# Mutating a minibinder against a SnoaL-like protein

The target is a SnoaL-like domain-containing protein from Actinomycetes, and its sequence here may represent a single domain.

Target sequence: MSDEITLPEIQEFIAGFWYHYDEGHFDEVGARIGEEMHYLSRSQSGNCPFEHLLAAELHDGAETLAWLIEHRNENPYPCRHHATNVFRLSVDGDSVHVRFYLYVNQITNHVPFGVSSGVVDVGIRRAGDGLVFTSMTVTLDADDSIPFAQHAAEAASASTQPA

Starting binder, 85 residues: SELRRFLRFLFTLLIYLSQRYGGDPAFQEFKKSVEKAFEKFMEKNENSDGDEEENLEEFEEEVERLIEKFEREMGIPDVYDDFNR

The predicted pose of the binder on its target:
Amino acid sequence: MSDEITLPEIQEFIAGFWYHYDEGHFDEVGARIGEEMHYLSRSQSGNCPFEHLLAAELHDGAETLAWLIEHRNENPYPCRHHATNVFRLSVDGDSVHVRFYLYVNQITNHVPFGVSSGVVDVGIRRAGDGLVFTSMTVTLDADDSIPFAQHAAEAASASTQPA
Amino acid sequence: SELRRFLRFLFTLLIYLSQRYGGDPAFQEFKKSVEKAFEKFMEKNENSDGDEEENLEEFEEEVERLIEKFEREMGIPDVYDDFNR
């Protein structure tokens, strides 16, 4: 009971991570990344036109931090990562698995506009007095959209196909 | 690197324009033309075809021409200079 990672703790941890990333506080970003860390970034298809700009797969915390630092520094403009709809999916050993929506806006030439959205899955565990990520999968909305009726029809067909 | 910065600029520009003009056939044609130009650039680099810096400059010039064409078709002011400052 006292060892359970609570939703308020998760929400504050995730919000702090993105705030520090956006502001370039990379010591704070690094403090939230476990030494064992699986980082994956991709589009839903894995094959959007600019896939190689957003695609990454990294297998430790140091490489993950280095990639995040480079990725943030490649954008000279202010940006804001908004994590919403945060909820717990499951427990896997010492880790809690959490999903949230991510929305990112940027300010360019005095105009704020949306640059990215997606779904993020994370693994989080306790480490000392705080929390660390053990995994992060960012699936970005980078593919062409389809109407919801078509999406729903495709999902229904996939769930009823023969084994 | 200079390539990654240009590609990030280009990706961001496409998102920006898509939010304003995404329902317009002229934008969809522009987007596809940019994607094709990028594919051609990547093929040249994968095949070690030519100098990488010259290939990048050629790609940048093609993108600039495509932006100018889009501006004319839409009747909008200098999008490239407005966005890229």

The target site combines hydrophobic residues (Phe50, Leu53, Phe113, Val115) with a polar stretch (Glu70, His71, Glu74, Asn75). The binder lays helix 1 across it, with helix 2 beside target Pro49 and Phe50 and its C-terminal end near target Thr108 and Asn109.

All structures and binding outcomes here are computed, not measured. Each candidate is built on and compared with the reference, the best design so far.

## Candidate 1: R8F+F11R

The predicted grip of the R8F+F11R variant on the target tightens greatly. On binder helix 1, Phe8 keeps the arginine's contacts with target Glu74 and Asn75 and adds Leu53 and His71. Binder Arg11 still meets target Phe50, trades Leu53 for Leu54, and hydrogen-bonds to the Val115 backbone. Broader aromatic packing and the new polar anchor may both help. Both mutations are kept.

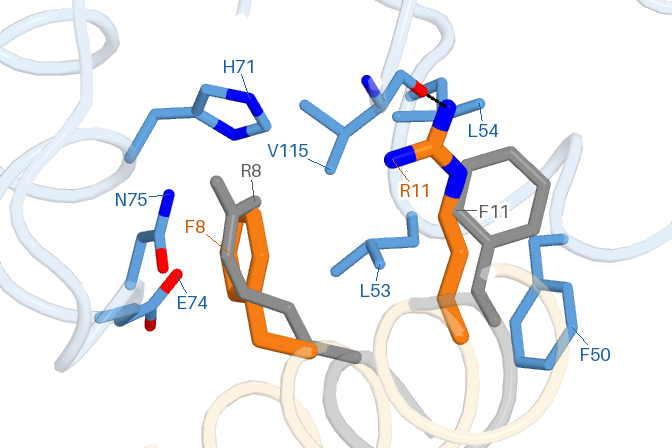
R8F+F11R, with old side chains gray, new ones orange, and target residues including Phe50, Leu53, His71 and Val115 blue. Dashes in these pictures mark polar contacts in a single prediction; the text follows the consensus of the predictions, so the two can differ.

## Candidate 2: T12G+R85Q

The binder receives T12G+R85Q, and the predicted outcome is an improvement. Binder Thr12 lay against target Tyr77 and Phe113, whereas glycine only grazes Gln106 and Phe113. The binder's last residue remains marginal, but its Asn84 gains a hydrogen bond to target Tyr77. Removing a side chain may let the C-terminal end settle closer. This becomes the reference.

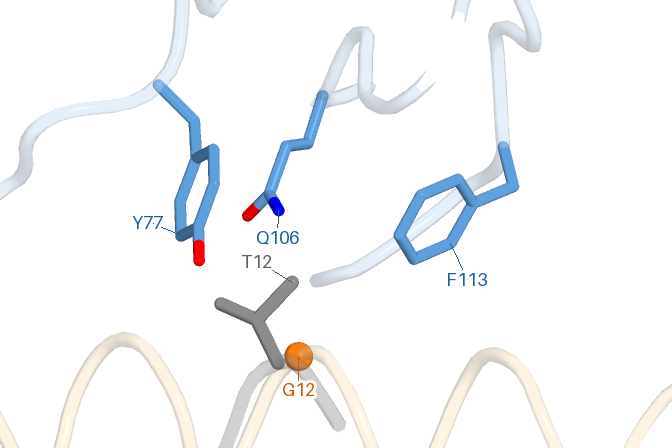
T12G beside target Tyr77, Gln106 and Phe113.

## Candidate 3: R11I+D82S

R11I+D82S, placed in the reference, shifts predicted binding very unfavorably. Binder Ile11 touches target Phe50 and Leu53, but its hydrocarbon side chain cannot replace arginine's hydrogen bonds to Val115 and Ser116. That loss plausibly outweighs a new backbone hydrogen bond from binder Ser82 to target Asn109. The reference stands.

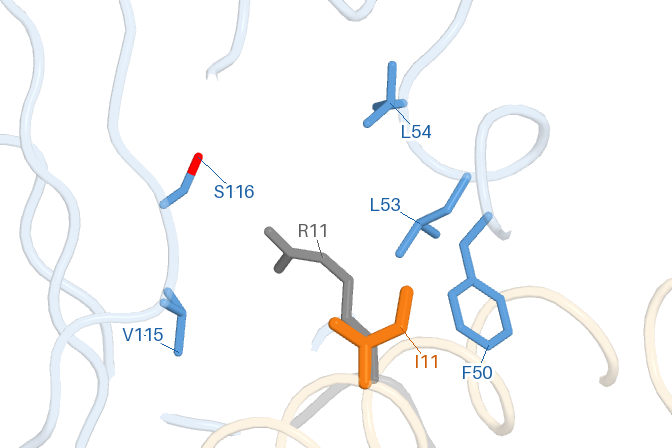
R11I with target Phe50, Leu53, Val115 and Ser116.

## Candidate 4: F8Y+L10I+E35V+F83L

With F8Y+L10I+E35V+F83L, the modelled grip loosens sharply. Binder Tyr8 keeps the ring's contacts and adds hydrogen bonding to target His71. The binder's Ile10 still meets target Phe50, and its Val35 removes a like charge near target Asp143. Binder Leu83 loses target Phe113 but bonds to the Tyr77 residue through its own backbone. These contacts do not readily explain so large a decline, and nothing is kept.

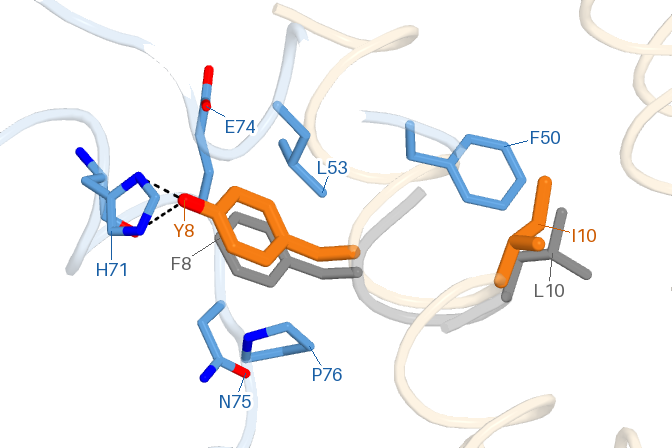
F8Y+L10I near target Phe50, Leu53, His71 and Glu74.

## Candidate 5: E2T+R4K+F9I+F41N

The next change is E2T+R4K+F9I+F41N, and predicted binding improves. Binder Thr2 hydrogen-bonds to target Glu74, while lysine at position 4 moves the salt bridge from target Glu74 to Glu70. Binder Ile9 rests on target Pro76 and Tyr77, where phenylalanine hardly reached. Binder Asn41 makes no lasting contact. Shedding a negative charge near an acidic patch may help, though no mutation is isolated. All four carry forward.

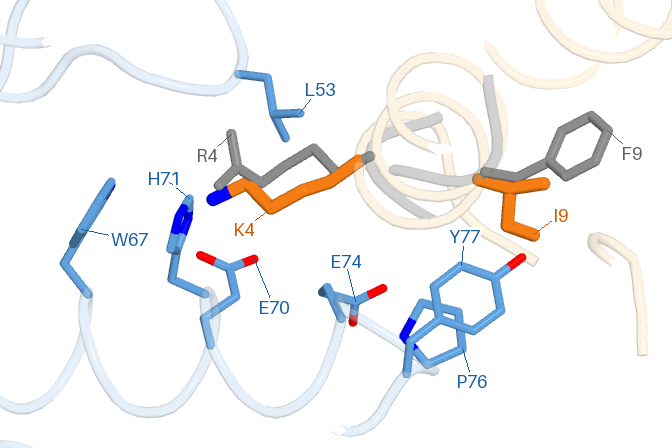
R4K+F9I with target Glu70, Glu74, Pro76 and Tyr77.

## Candidate 6: F38V+G50L+E60K+F83L

Adding F38V+G50L+E60K+F83L leaves predicted binding about where it was. Binder positions 50 and 60 lie off the interface, and its Val38 still reaches target Phe50. Binder Leu83 again loses target Phe113 while gaining a hydrogen bond to Tyr77. This suggests F83L alone did not cause candidate 4's decline. The reference is unchanged.

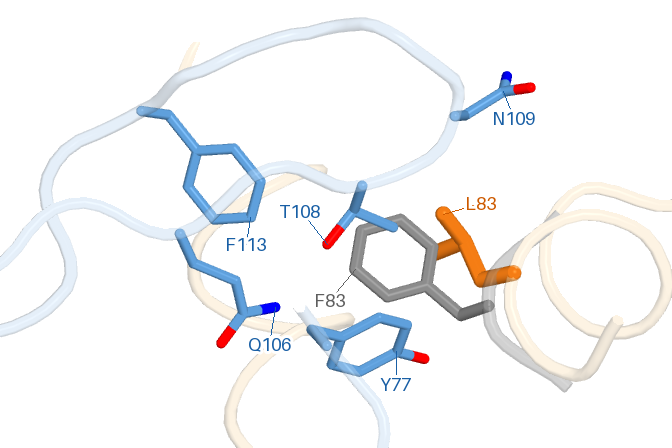
F83L beside target Tyr77, Thr108 and Phe113.

## Candidate 7: F8E+D82H

The expected grip of the F8E+D82H variant loosens greatly. Binder Glu8 gives up the ring's packing and brings a negative charge close to target Glu74, a likely double penalty. Binder His82 keeps the backbone hydrogen bond to target Asn109 and adds contact with Val111. Neither mutation is retained.

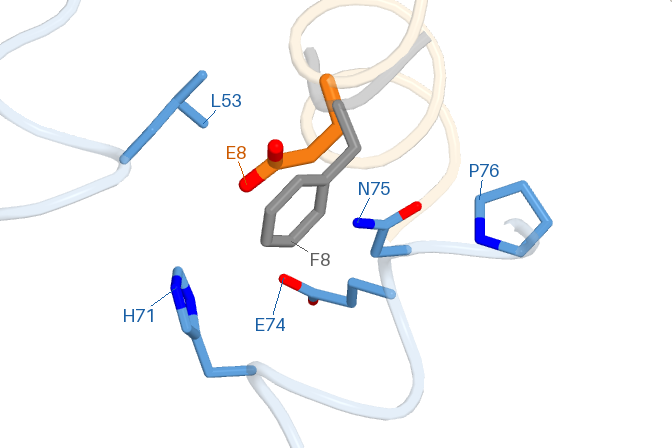
F8E among target Leu53, His71, Glu74 and Asn75.

## Candidate 8: F8N+L14F

The binder takes on F8N+L14F, and the computed result is a decline. Binder Asn8 touches target Leu53 and Asn75 and hydrogen-bonds to the Glu74 backbone, but loses His71. Binder position 14 meets target Phe50 with either side chain. A small amide probably covers this surface less well than a ring. Both are dropped.

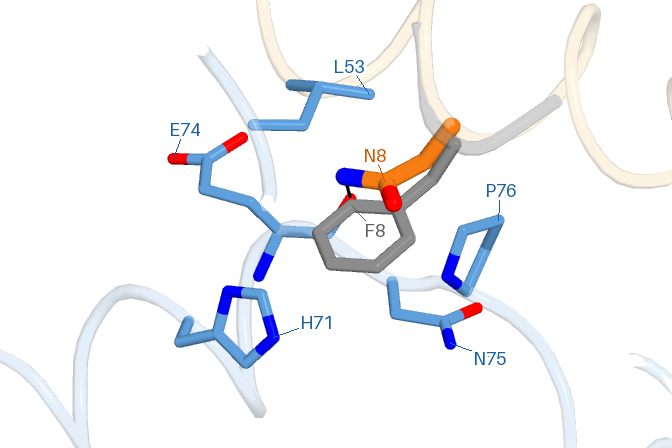
F8N with target Leu53, His71, Glu74 and Asn75.

## Candidate 9: R5E+I15E

R5E+I15E, introduced into the reference, shifts predicted binding unfavorably. Binder Glu5 loses arginine's contact with target Pro76 and sits near Glu74. Binder Glu15 still touches target Phe113 and Val115, placing a charge against hydrophobic groups. The salt bridge from binder Lys4 also disappears. Either new carboxylate could be responsible, and neither is kept.

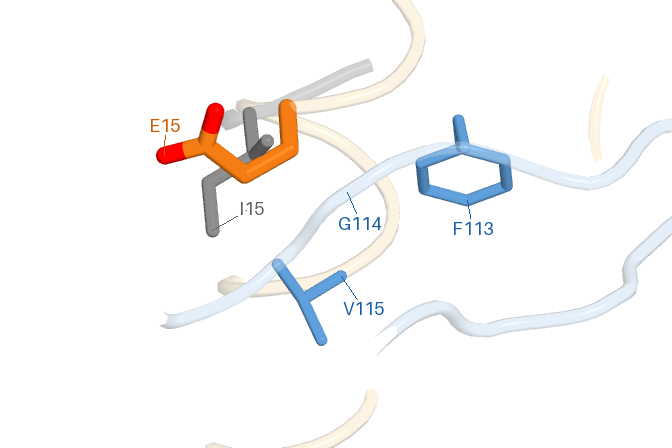
I15E against target Phe113, Gly114 and Val115.

## Candidate 10: I15S+D82A

With I15S+D82A, the predicted grip tightens. Binder Ser15, small and uncharged, preserves contact with target Phe113 and Val115. On binder helix 4, Ala82 rests against target Asn109 in place of a backbone hydrogen bond. Elsewhere, binder Lys4 gains a hydrogen bond to target His71, and binder Arg11 moves from target Phe50 toward Leu53 and Val115. Smaller side chains may let helix 1 seat better. This is the new reference.

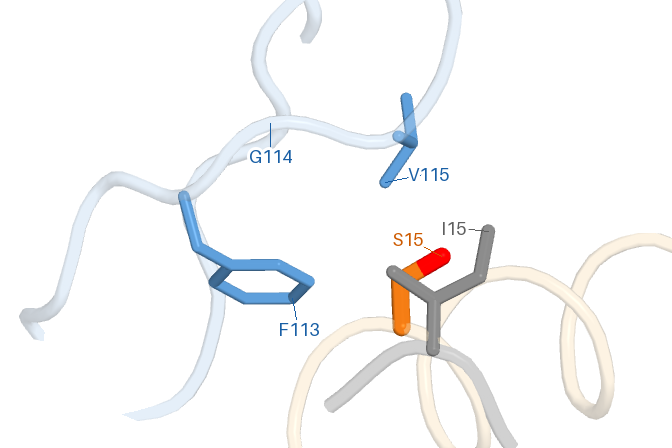
I15S against target Phe113, Gly114 and Val115.

## Candidate 11: K4R+R5K

The swap K4R+R5K is made, and predicted binding declines. Binder Arg4 touches target Glu74 but lacks lysine's links to Glu70 and His71, while binder Lys5 loses target Pro76. Net charge is unchanged, so side-chain shape and reach appear to matter. The swap is discarded.

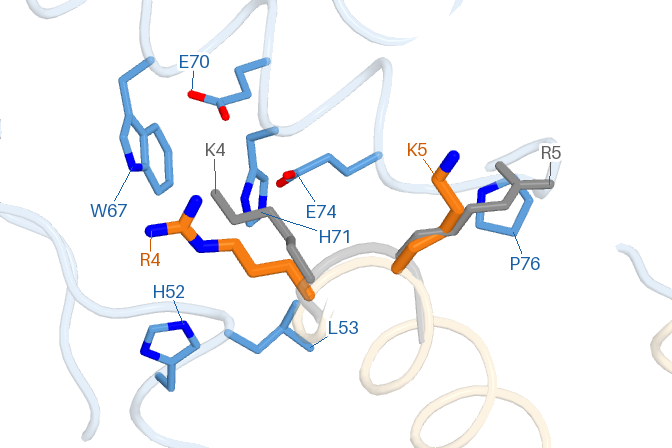
K4R+R5K near target Glu70, His71, Glu74 and Pro76.

## Candidate 12: K4Y+F8Q+I9V+Q19H

Placing K4Y+F8Q+I9V+Q19H in the reference shifts modelled binding far for the worse. Binder Tyr4 bonds to target His71 but cannot form the Glu70 salt bridge, and binder Gln8 retains only target Leu53. Binder Val9 loses target Tyr77, while binder His19 exchanges a hydrogen bond to target Gly114 for packing. These losses along helix 1 probably add up. The reference stays.

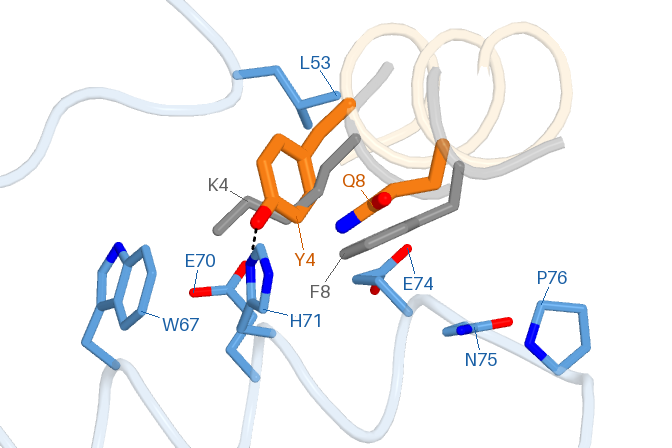
K4Y+F8Q with target Leu53, Glu70, His71 and Glu74.

## Candidate 13: K4R+F38H

The computed grip of the K4R+F38H variant loosens sharply. Binder Arg4 loses target Glu70, yet bridges to Glu74 and hydrogen-bonds to His52, Leu53 and His71. On binder helix 2, His38 stays against target Phe50 and bonds to the Pro49 backbone. The contacts alone do not explain the drop, though burying polar groups may cost more than their bonds repay. Neither mutation carries forward.

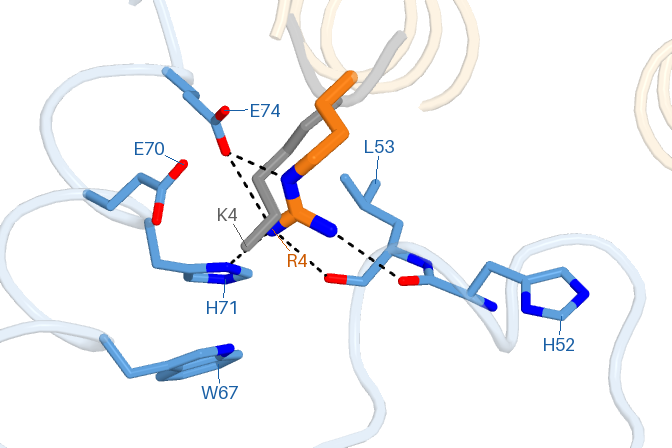
K4R among target His52, Leu53, Glu70, His71 and Glu74.

## Candidate 14: G12Y+F83V

The binder is given G12Y+F83V, and the predicted outcome is a steep decline. Binder Tyr12 now contacts target Tyr77, Thr108 and Phe113, the former partners of binder Phe83, while Val83 scarcely reaches the target. The bulky tyrosine may crowd out helix 4, or valine may simply be too short. Both are set aside.

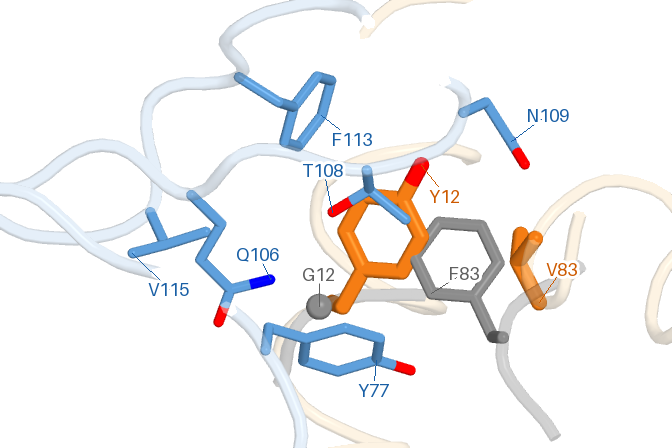
G12Y+F83V beside target Tyr77, Thr108 and Phe113.

## Candidate 15: R5T+F8W+L14I+E35A

R5T+F8W+L14I+E35A moves predicted binding strongly in the unfavorable direction. Binder Trp8 keeps phenylalanine's partners and adds target Pro76, and binder Ile14 still meets target Phe50. However, binder Thr5 loses target Pro76, and binder Ala35 loses target Pro49 and Phe50. Binder Lys4 also forfeits its bonds to target Glu70 and His71, perhaps displaced by the larger ring one turn away. None is kept.

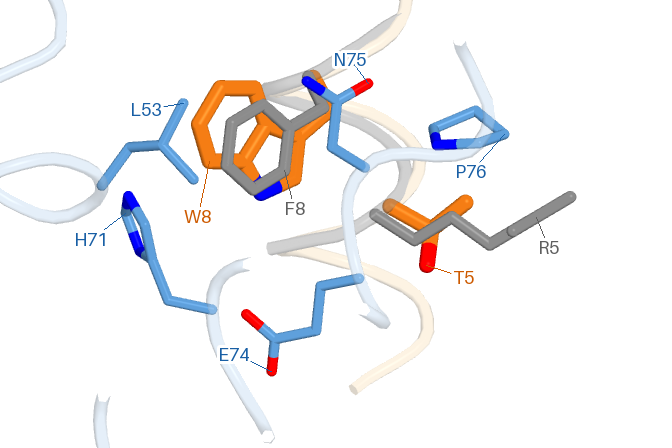
F8W+R5T near target Leu53, His71, Glu74 and Pro76.

## The final design and what the target wants

Candidate 10 is the best overall, predicted to bind far better than the start, with a confidently modelled interface. It carries E2T+R4K+R8F+F9I+F11R+T12G+I15S+F41N+D82A+R85Q.

Final sequence: STLKRFLFILRGLLSYLSQRYGGDPAFQEFKKSVEKAFEKNMEKNENSDGDEEENLEEFEEEVERLIEKFEREMGIPDVYDAFNQ

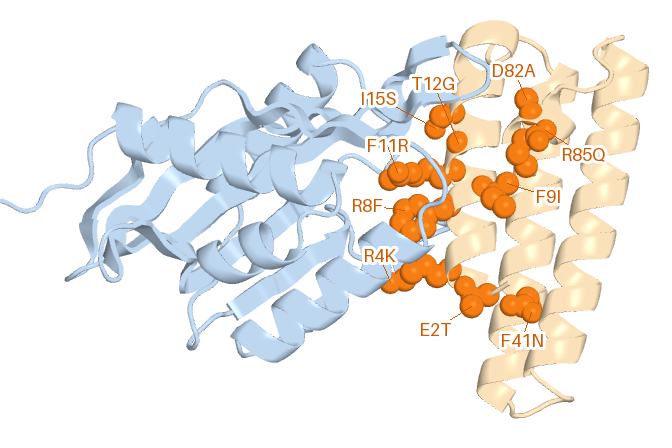
The final complex, with the target pale blue, the binder pale orange, and side chains that differ from the start as orange spheres.

Because mutations always came in groups, preferences at single positions are inferences. The predictions favor an interface carried by binder helix 1, with Phe8 against target Leu53, His71, Glu74 and Asn75. Around it they favor lysine at 4 for target Glu70, threonine at 2 for Glu74, arginine at 5 for Pro76, isoleucine at 9 for Tyr77, and arginine at 11 reaching Val115. Small, uncharged residues suit binder positions 12 and 15. Hydrophobic residues at binder positions 38 and 83 support the flanks, where valine and leucine, respectively, appear tolerated.

The predictions disfavor designs that replace binder Phe8, even with another aromatic, or give up its Lys4 or Arg11. They also argue against acidic residues at binder positions 5, 8 and 15, and against bulk at 12 paired with a short side chain at 83.